Nanobody mutations against a schistosome dynein light chain

The nanobody covers a mostly helical surface of dynein light chain from Schistosomatidae, the blood flukes. Acidic, basic and hydrophobic side chains lie close together on these helices, bordered by the protein's N-terminal loop and a short strand.

Target sequence: MSFGKAVVKNADMEPVMQEDAVQIAAVAREKYEVDKDIATYIKQHFDRKYGRTWHCIVGKQYGSDVSHEERSFIYFFLGDRAILLYKSG

Starting nanobody sequence: EVQLVESGGGLVQPGGSLRLSCAASGFDFDYYTMSWVRQAPGKGLEWVATIDSLGDVEDYVDSVKGRFTISRDNAKKSLYLQMNSLRAEDTAVYYCARIHLLEGGKLYRGQGTLVTVSS

Co-folded model of the target and the binder:
């Protein structure tokens, strides 16, 4: 299993949850090729583990502006993919 | 401090089975993807299997697919590797491993447990 470098750009999230997010994203990138499938896997993992409702966006280049619950937001790069993961709902 | 303690290795004949265990302590085990890696005599470290923090997704090196099963019990802070249909090429020291991606991919592993497959 080979991982791209993970770089957190912005987070409002406990450090162990940040590591979980990055590790699950790495697993998803090994298993899925399509960005939507990667996002789905990450979001479903977080819904199951930390409760609903999480949202995830995966892509190479995009803008975003979201409202999120406290301690439930991370934006990071894994290799050439930007990954936004946050809880709102 | 992070501790990973492997057990369950031994001598087994080809075609046999072994179940390896790993007891984890000193970190929040439930938050981490975990792996088994192995090192055959005189060889480098080879990745064997990985399981996500919930136990939902497993991945295996091709040479062990269909023969080995990784699993975890988060309540017991334990990782397992069920090894069936063992072959001589599976002979190695097996390590329970945690990779910390936000610390530059630092590998944490125990002392290992020896599996010898020989007739």
């Amino acid at each position: 299993m080979s991982f791209g470098k993970a770089v957190v750009k912005n987070a409002d999230m406990e450090p162990v949850m940040q590591e979980d997010a990055v590790q699950i994203a790495a697993v998803a990138r090994e298993k899925y090729e399509v960005d939507k499938d990667i996002a789905t896997y990450i979001k479903q993992h977080f819904d199951r583990k930390y409760g609903r409702t999480w949202h995830c966006i995966v892509g190479k280049q995009y803008g975003s502006d979201v409202s999120h619950e406290e301690r439930s937001f991370i934006y990071f790069f894994l290799g050439d993919r930007a990954i936004l993961l946050y809880k709102s709902g | 401090e992070v501790q990973l303690v492997e057990s369950g290795g031994g001598l087994v004949q080809p075609g046999g089975s072994l179940r390896l265990s790993c007891a984890a302590s000193g970190f929040d085990f439930d938050y981490y993807t975990m792996s088994w890696v192995r090192q055959a005599p005189g060889k480098g470290l080879e990745w064997v299997a990985t399981i996500d923090s919930l136990g939902d997704v497993e991945d295996y090196v091709d040479s062990v697919k269909g023969r080995f099963t990784i699993s975890r019990d988060n309540a017991k802070k334990s990782l397992y590797l069920q090894m069936n249909s063992l072959r001589a090429e599976d002979t190695a020291v097996y390590y329970c491993a945690r990779i910390h991606l936000l610390e530059g991919g630092k590998l944490y592993r125990g002392q290992g447990t020896l599996v010898t497959v020989s007739s």

Every structure and outcome here is computed, and none rests on a binding measurement. Residues are numbered sequentially along each chain, not by an antibody scheme, and belong to the nanobody unless identified as the target's. CDR1, CDR2 and CDR3 are the nanobody's binding loops. Each mutant is made from and compared with the baseline, the best design so far, which is initially the starting sequence.

1. What happens when S53D puts an acid in CDR2? Prediction: The mutant is expected to be a weaker binder. In the baseline, S53 hydrogen-bonds to target D20, H45 and K49, whereas the mutant has no reliable modelled placement. Aspartate could pair with the target's lysine, but it would also face another acid, and in this setting the repulsion may prevail. The baseline is unchanged.

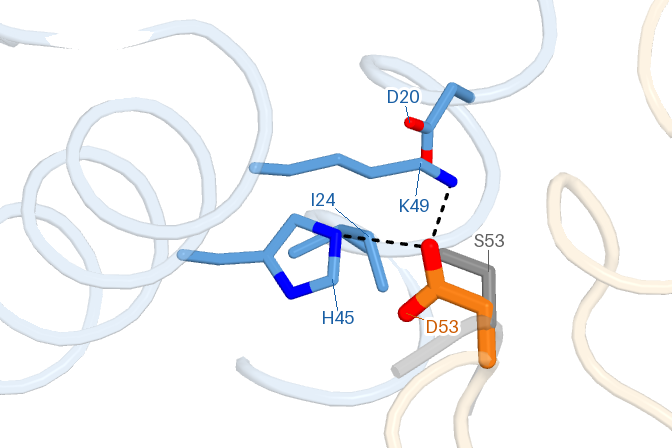
S53D beside target D20, I24, H45 and K49, with the old side chain in gray, the new one in orange and target residues in blue. In every panel, a dashed line is a polar contact in that particular model; only those that persist from model to model count as bonds in the text.

2. How does D28K+D52N+V57F, spanning CDR1 and CDR2, compare? Prediction: Computed binding is about the same, so the baseline stays. Position 28 only grazes target V16 with either charge. N52 preserves the aspartate's contact with target I24 and its hydrogen bond to target Y41. F57 rests against target V27 and K31 as valine does, but leaves target Y41. Elsewhere, T33 gains a hydrogen bond to target Q23 while S53 loses its bond to target H45. These small shifts may offset one another.

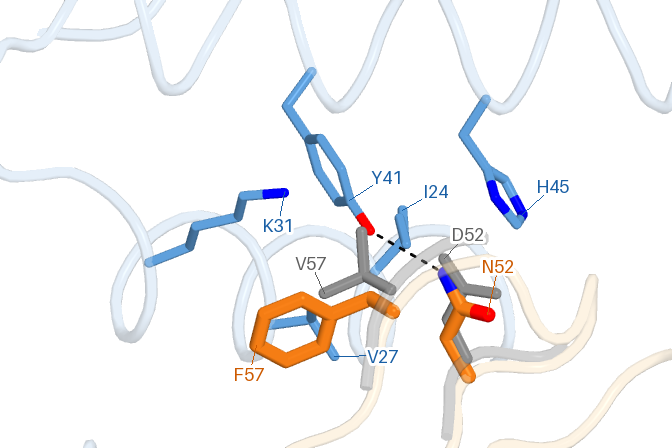
V57F and D52N with target I24, V27, K31, Y41 and H45.

3. What follows from changing CDR2 with T50D+L54A+V57I? Prediction: The combination is computed to be unfavorable and is set aside. In the baseline, T50 touches target M1, L54 lies along target H45, R48 and K49, and V57 meets target V27, K31 and Y41. The mutant yields no dependable complex. The added charge or the shortened side chain at 54 could be responsible, but the effects cannot be separated.

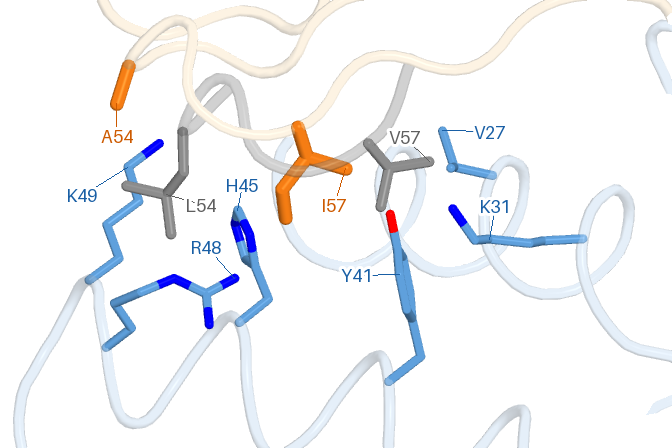
V57I and L54A among target V27, K31, Y41, H45, R48 and K49.

4. What does D52N do by itself in CDR2? Prediction: It is predicted to diminish binding, and D52 stays. The aspartate contacts target I24 and hydrogen-bonds to target Y41; with asparagine, the model cannot place the nanobody with confidence. The side chains are similar in shape, so the lost charge may matter. Mutant 2 tolerates the same mutation, which suggests that its other changes compensate, though the contacts do not show how.

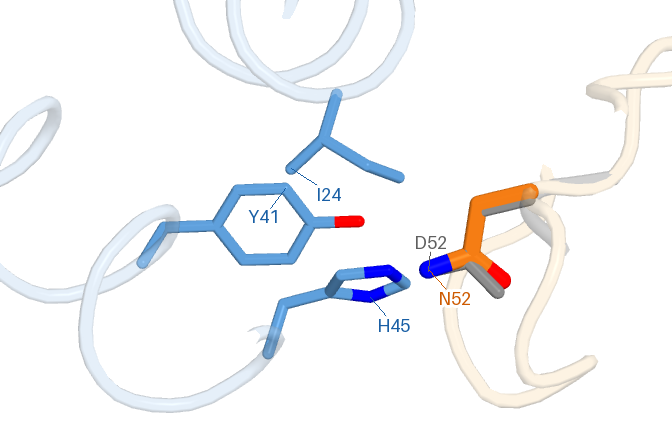
D52N, overlaid on the earlier design's pose, near target I24, Y41 and H45.

5. How does L54D, an exchange of a hydrophobic CDR2 residue for an acid, fare? Prediction: By the model, this mutant is less likely to bind, and it is not kept. L54 lies against target H45, R48 and K49, while no convincing arrangement emerges for D54. Basic neighbors might seem to invite an acid, but arginine and lysine also have long hydrocarbon stems, which leucine probably covers better.

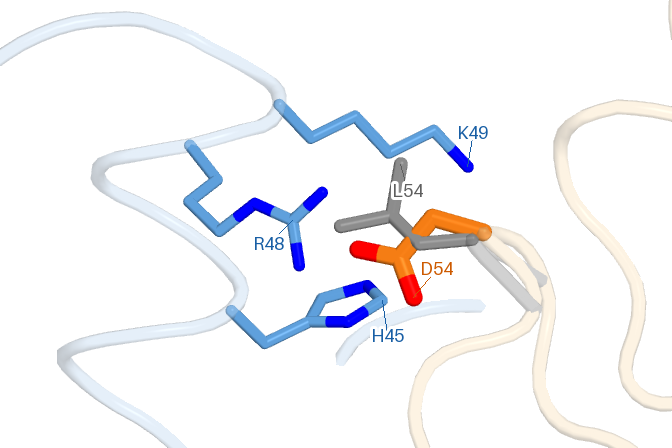
L54D, superimposed on the earlier design's pose, with target H45, R48 and K49.

6. What is the effect of T33F+S53D+H100S, with a mutation in each CDR? Prediction: Together they are predicted to boost binding, and this mutant becomes the baseline. T33 contacts target Q23 and bonds to it through the backbone; F33 instead spreads across target Q23, I24 and V27. D53 keeps the hydrogen bond to target H45 and forms a salt bridge with target K49, despite lying near target D20. S100 retains the hydrogen bond to target E19 without histidine's packing. Y32 gains contact with target V16, while W47 leaves target M1 and both D52 and V57 leave target Y41. No single mutation can take the credit, but the contrast with mutant 1 suggests that the effect of D53 depends on its surroundings.

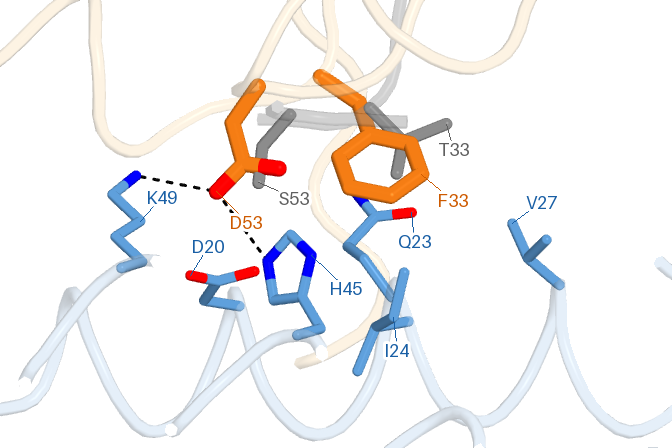
S53D and T33F with target D20, Q23, I24, V27, H45 and K49.

7. What does F33V, a smaller hydrophobic residue in CDR1, do? Prediction: The mutant comes out behind in the prediction, so F33 remains. Valine still touches target Q23 and V27 and restores the backbone hydrogen bond to that glutamine, but it does not reach target I24. D52 and V57 also recover their contacts with target Y41. The ring's broader coverage of the helix appears to be worth more than these recovered interactions.

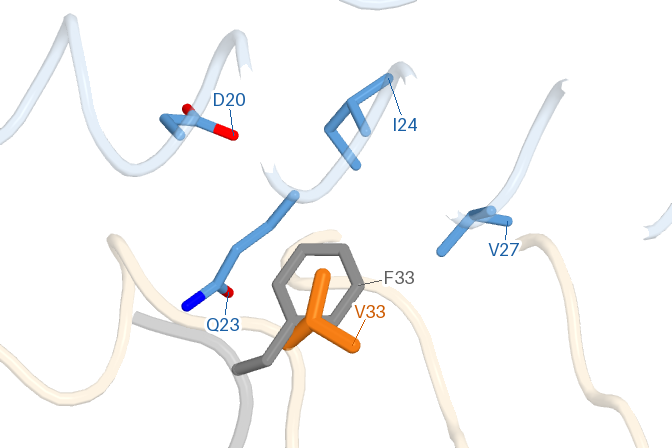
F33V beside target D20, Q23, I24 and V27.

8. How does CDR3 respond to S100Y? Prediction: The mutation is computed to be strongly unfavorable, and serine is retained. S100 hydrogen-bonds to target E19, but with tyrosine there is no trustworthy model of the complex. Both residues offer a hydroxyl, yet tyrosine holds it much farther from the backbone. It is also longer than the original histidine and may not fit.

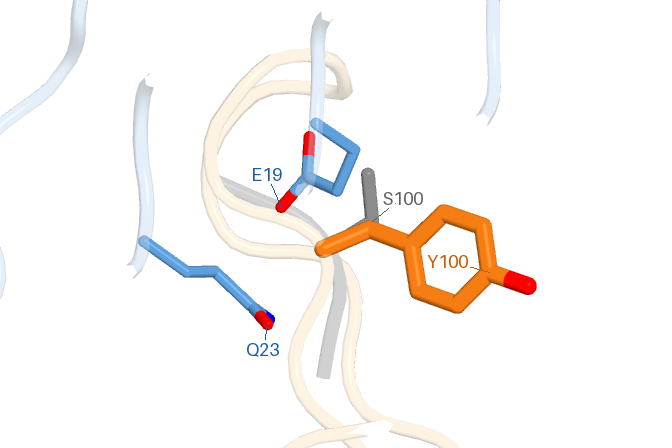
S100Y near target E19 and Q23.

9. What changes when D53H replaces the CDR2 acid with histidine? Prediction: A weaker binder is expected, and the baseline stands. H53 contacts target D20 and hydrogen-bonds to target K49, but the salt bridge and the bond to target H45 disappear. F33 also loses target V27, while the framework gains contacts with target M1 and F3. Relief from the neighboring acid apparently does not repay the loss of the charge pair.

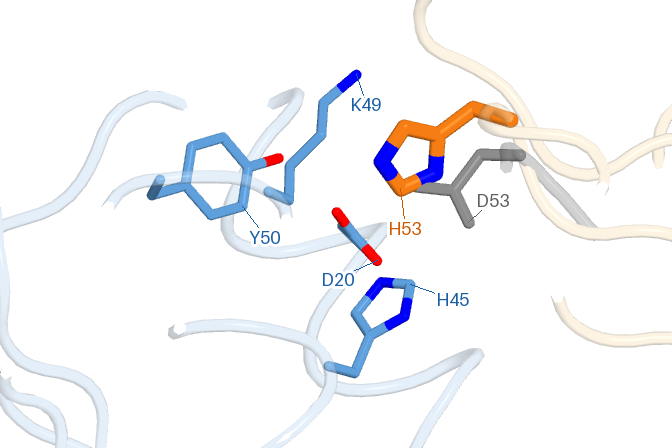
D53H with target D20, H45, K49 and Y50.

10. What happens when Y32G removes a CDR1 side chain? Prediction: The mutant comes out ahead in the prediction and is the new baseline. Y32 leans on target V16 and E19, whereas glycine makes no lasting contact. The nanobody shifts, bringing framework V37 against target F3, and W47 against target M1 and F3. D30 loses its backbone bond to target K49, and Y31 leaves target V16 and Y50. Local contacts do not explain the gain; less bulk or a more flexible backbone may let the whole nanobody settle differently.

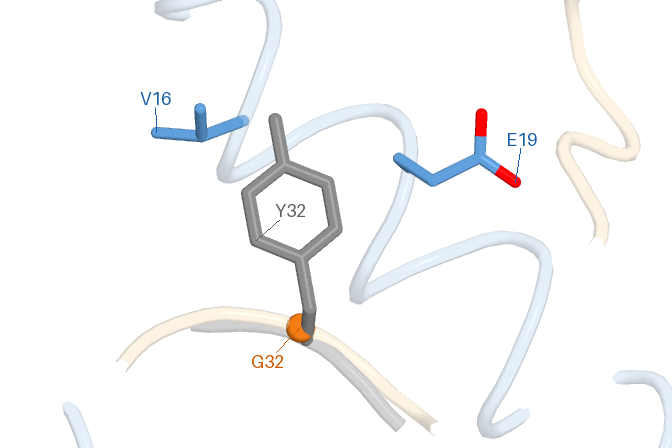
Y32G next to target V16 and E19.

11. How does F33L+D59E+L101K, spread over the three CDRs, perform? Prediction: The model makes it far less likely to bind, and it is discarded. In the baseline, F33 covers target D20, Q23 and I24, and D59 forms a salt bridge with target K31 close to target E30. L101 lies against target V22 and Q23, with backbone bonds to target A6 and E19. The mutant finds no well-defined position. Lysine at a partly hydrophobic site is a plausible cause, but the other mutations may contribute.

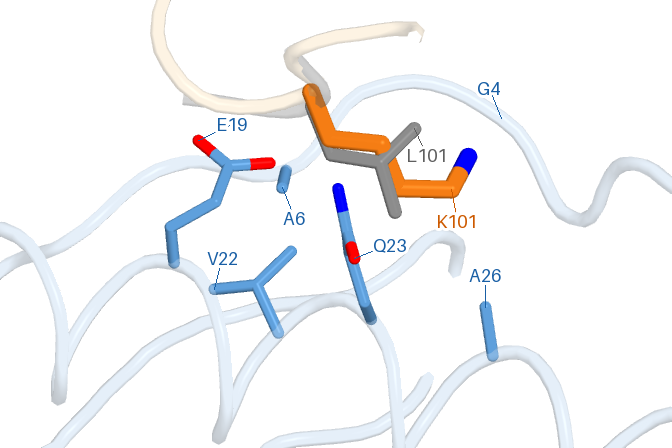
L101K among target G4, A6, E19, V22, Q23 and A26.

12. What does L101D do alone in CDR3? Prediction: It is predicted to diminish binding greatly, so L101 stays. Leucine's contacts with target V22 and Q23 give way to a complex too uncertain to interpret. Aspartate removes hydrophobic surface and would put a negative charge near target E19. Taken with mutant 11, this suggests a site that suits a nonpolar side chain, although only the acid is tested in isolation.

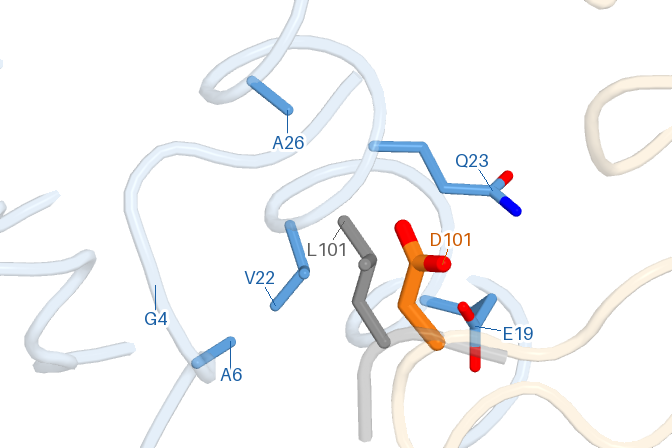
L101D with target G4, A6, E19, V22, Q23 and A26.

13. What comes of adding a CDR3 side chain with G104L? Prediction: The change is computed to be unfavorable and is not carried forward. G104 only brushes target F3, G4 and K5, while leucine makes firmer contact with that lysine. The added contact does not account for the result. Glycine may permit a loop shape that leucine strains.

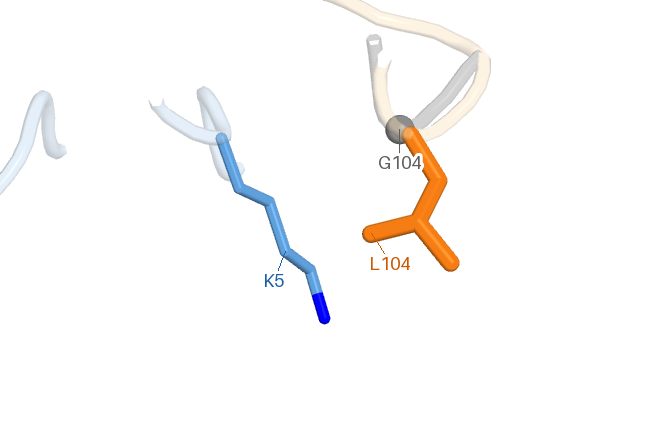
G104L beside target K5.

14. How does T50Q, a longer polar residue in CDR2, compare? Prediction: This mutant is expected to be a much weaker binder, leaving the baseline in place. T50 sits against target M1, but glutamine merely skims target E30, and the nanobody moves. F33 trades target I24 for target V27, V37 and W47 lose target F3, and Y31 meets target K49 and Y50. The longer side chain may be incompatible with the baseline's orientation.

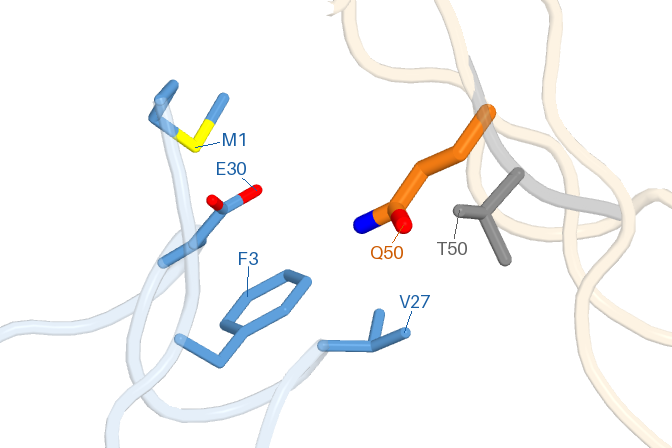
T50Q with target M1, F3, V27 and E30.

15. What if D53L makes this CDR2 position hydrophobic? Prediction: The mutant falls far behind in the prediction, and D53 is kept. The salt bridge to target K49 disappears, and leucine lies against target V27 in a shifted complex. F33 loses target Q23 and I24, while D28 now pairs with target K49 near target D20. As mutant 9 also suggests, the acid at 53 may help hold the nanobody in register on the helices.

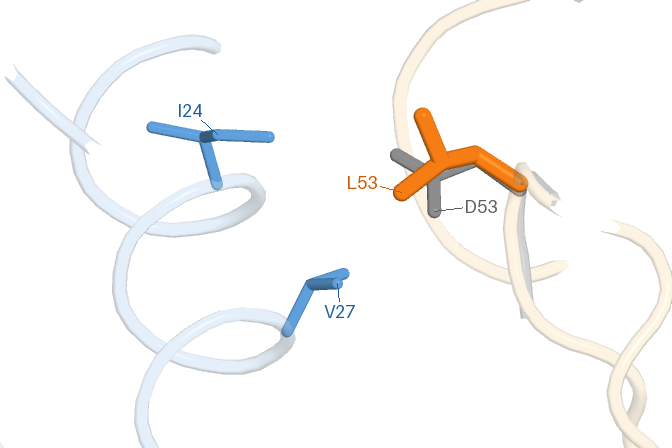
D53L, with the old nanobody laid onto the new pose, near target I24 and V27.

16. What is the result of L102S, which puts a small polar residue in CDR3? Prediction: Modelled binding is essentially unchanged, and the baseline keeps leucine. L102 contacts target Q18, E19 and V22. Serine gives up that packing but preserves the backbone bond to target E19 and adds a side-chain hydrogen bond to it, while L101 loses its backbone bond to target A6. The new polar interaction may roughly balance the losses.

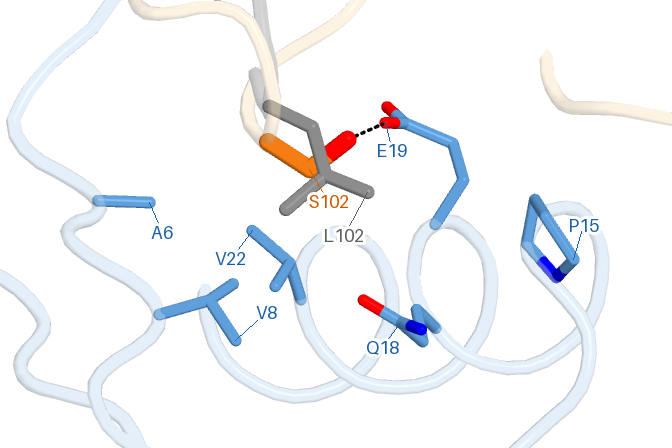
L102S among target A6, V8, P15, Q18, E19 and V22.

17. What does L107D, an acid near the end of CDR3, do? Prediction: It is predicted to boost binding greatly, and the mutant becomes the baseline. L107 has no persistent contact with the target, whereas D107 forms a salt bridge with target K5. The S100 backbone also gains a hydrogen bond to that lysine. V37, W47 and I99 all lose contact with target F3, so anchoring CDR3 to the lysine seems more valuable than packing against that ring.

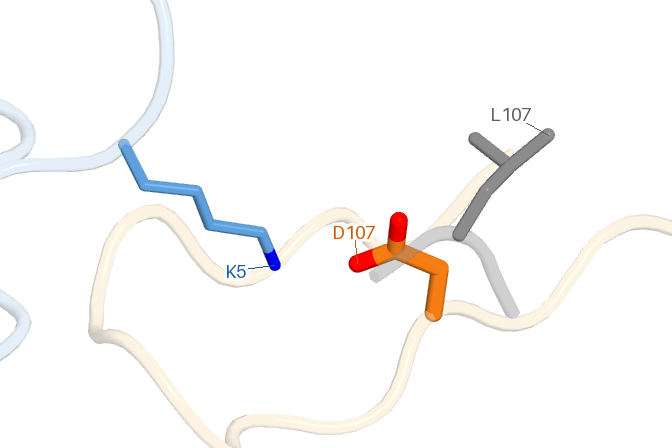
L107D beside target K5.

18. How does L102Y, an aromatic replacement in CDR3, fare? Prediction: It is computed to be highly unfavorable and is not adopted. Tyrosine keeps leucine's contacts with target Q18 and E19, reaches target V8 and hydrogen-bonds to target Q18, but it loses target V22. Serine also loses that contact, at no clear cost on the previous baseline, so the bulk of the ring is the likelier problem.

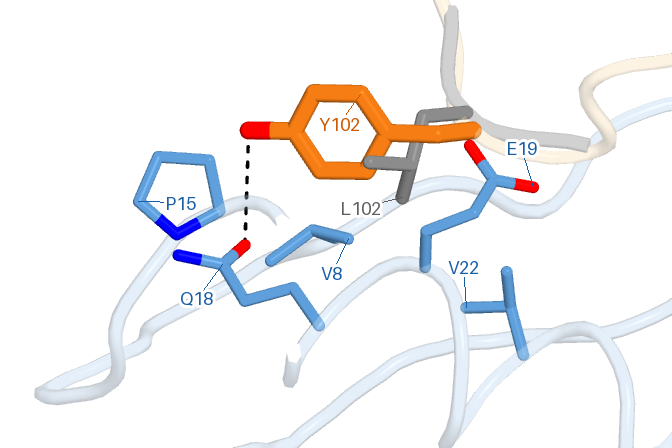
L102Y with target V8, P15, Q18, E19 and V22.

19. What does L102H do at the same position? Prediction: The mutant is much less likely to bind, by the model, and leucine stays. Histidine touches target V8 and hydrogen-bonds to target Q18, in place of leucine's packing against target Q18, E19 and V22. E103 gains a backbone bond to target A6, but L101 loses target V22. A rigid ring here may displace the loop from the helix in a way that small serine does not.

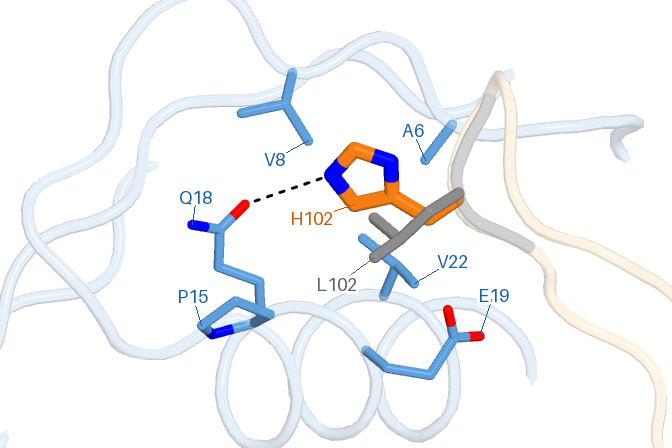
L102H among target A6, V8, P15, Q18, E19 and V22.

The best design overall is mutant 17, which carries Y32G+T33F+S53D+H100S+L107D. It is expected to be a much stronger binder than the starting nanobody, and its interface is modelled with confidence.

Final sequence: EVQLVESGGGLVQPGGSLRLSCAASGFDFDYGFMSWVRQAPGKGLEWVATIDDLGDVEDYVDSVKGRFTISRDNAKKSLYLQMNSLRAEDTAVYYCARISLLEGGKDYRGQGTLVTVSS

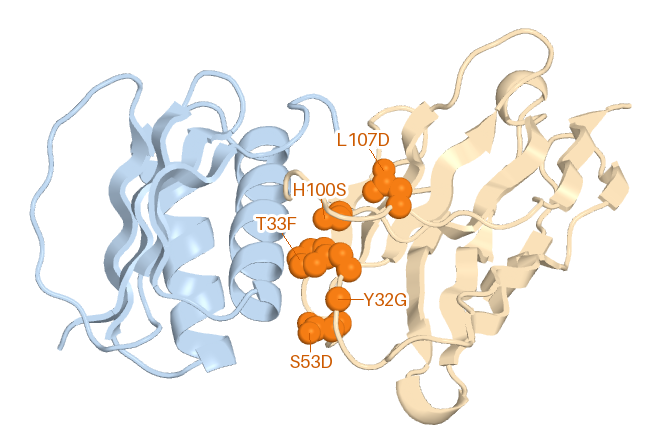
The whole final complex, with the target in pale blue, the nanobody in pale orange and side chains that differ from the start as orange spheres.

Against this target, the predictions favor a hydrophobic center flanked by acids that reach lysines. At the center, an aromatic F33 covers target D20, Q23 and I24, V57 meets target I24 and V27, and L101 and L102 lie around target V22. Toward the edges, D53 pairs with target K49, D59 with target K31 and D107 with target K5. The acid at 107 has the clearest support, while the one at 53 is favored only in the company of other mutations.

The predictions also favor compact residues at several positions: glycine at 32 and 104, threonine at 50 against target M1, and serine at 100 bonding to target E19. CDR3 lies close enough for its backbone to hydrogen-bond to target K5, A6, E19 and Q23. Position 102 suits leucine and, in the setting tested, tolerates serine.

The changes they disfavor are tyrosine at 100, rings at 102, glutamine at 50, a reduction of F33 to valine, and histidine or leucine at 53 once its salt bridge is in place. Acids in place of L54 or L101 are also best avoided. Position 54 shows that a nearby positive charge is not enough to justify an acid when the existing side chain already packs against the target.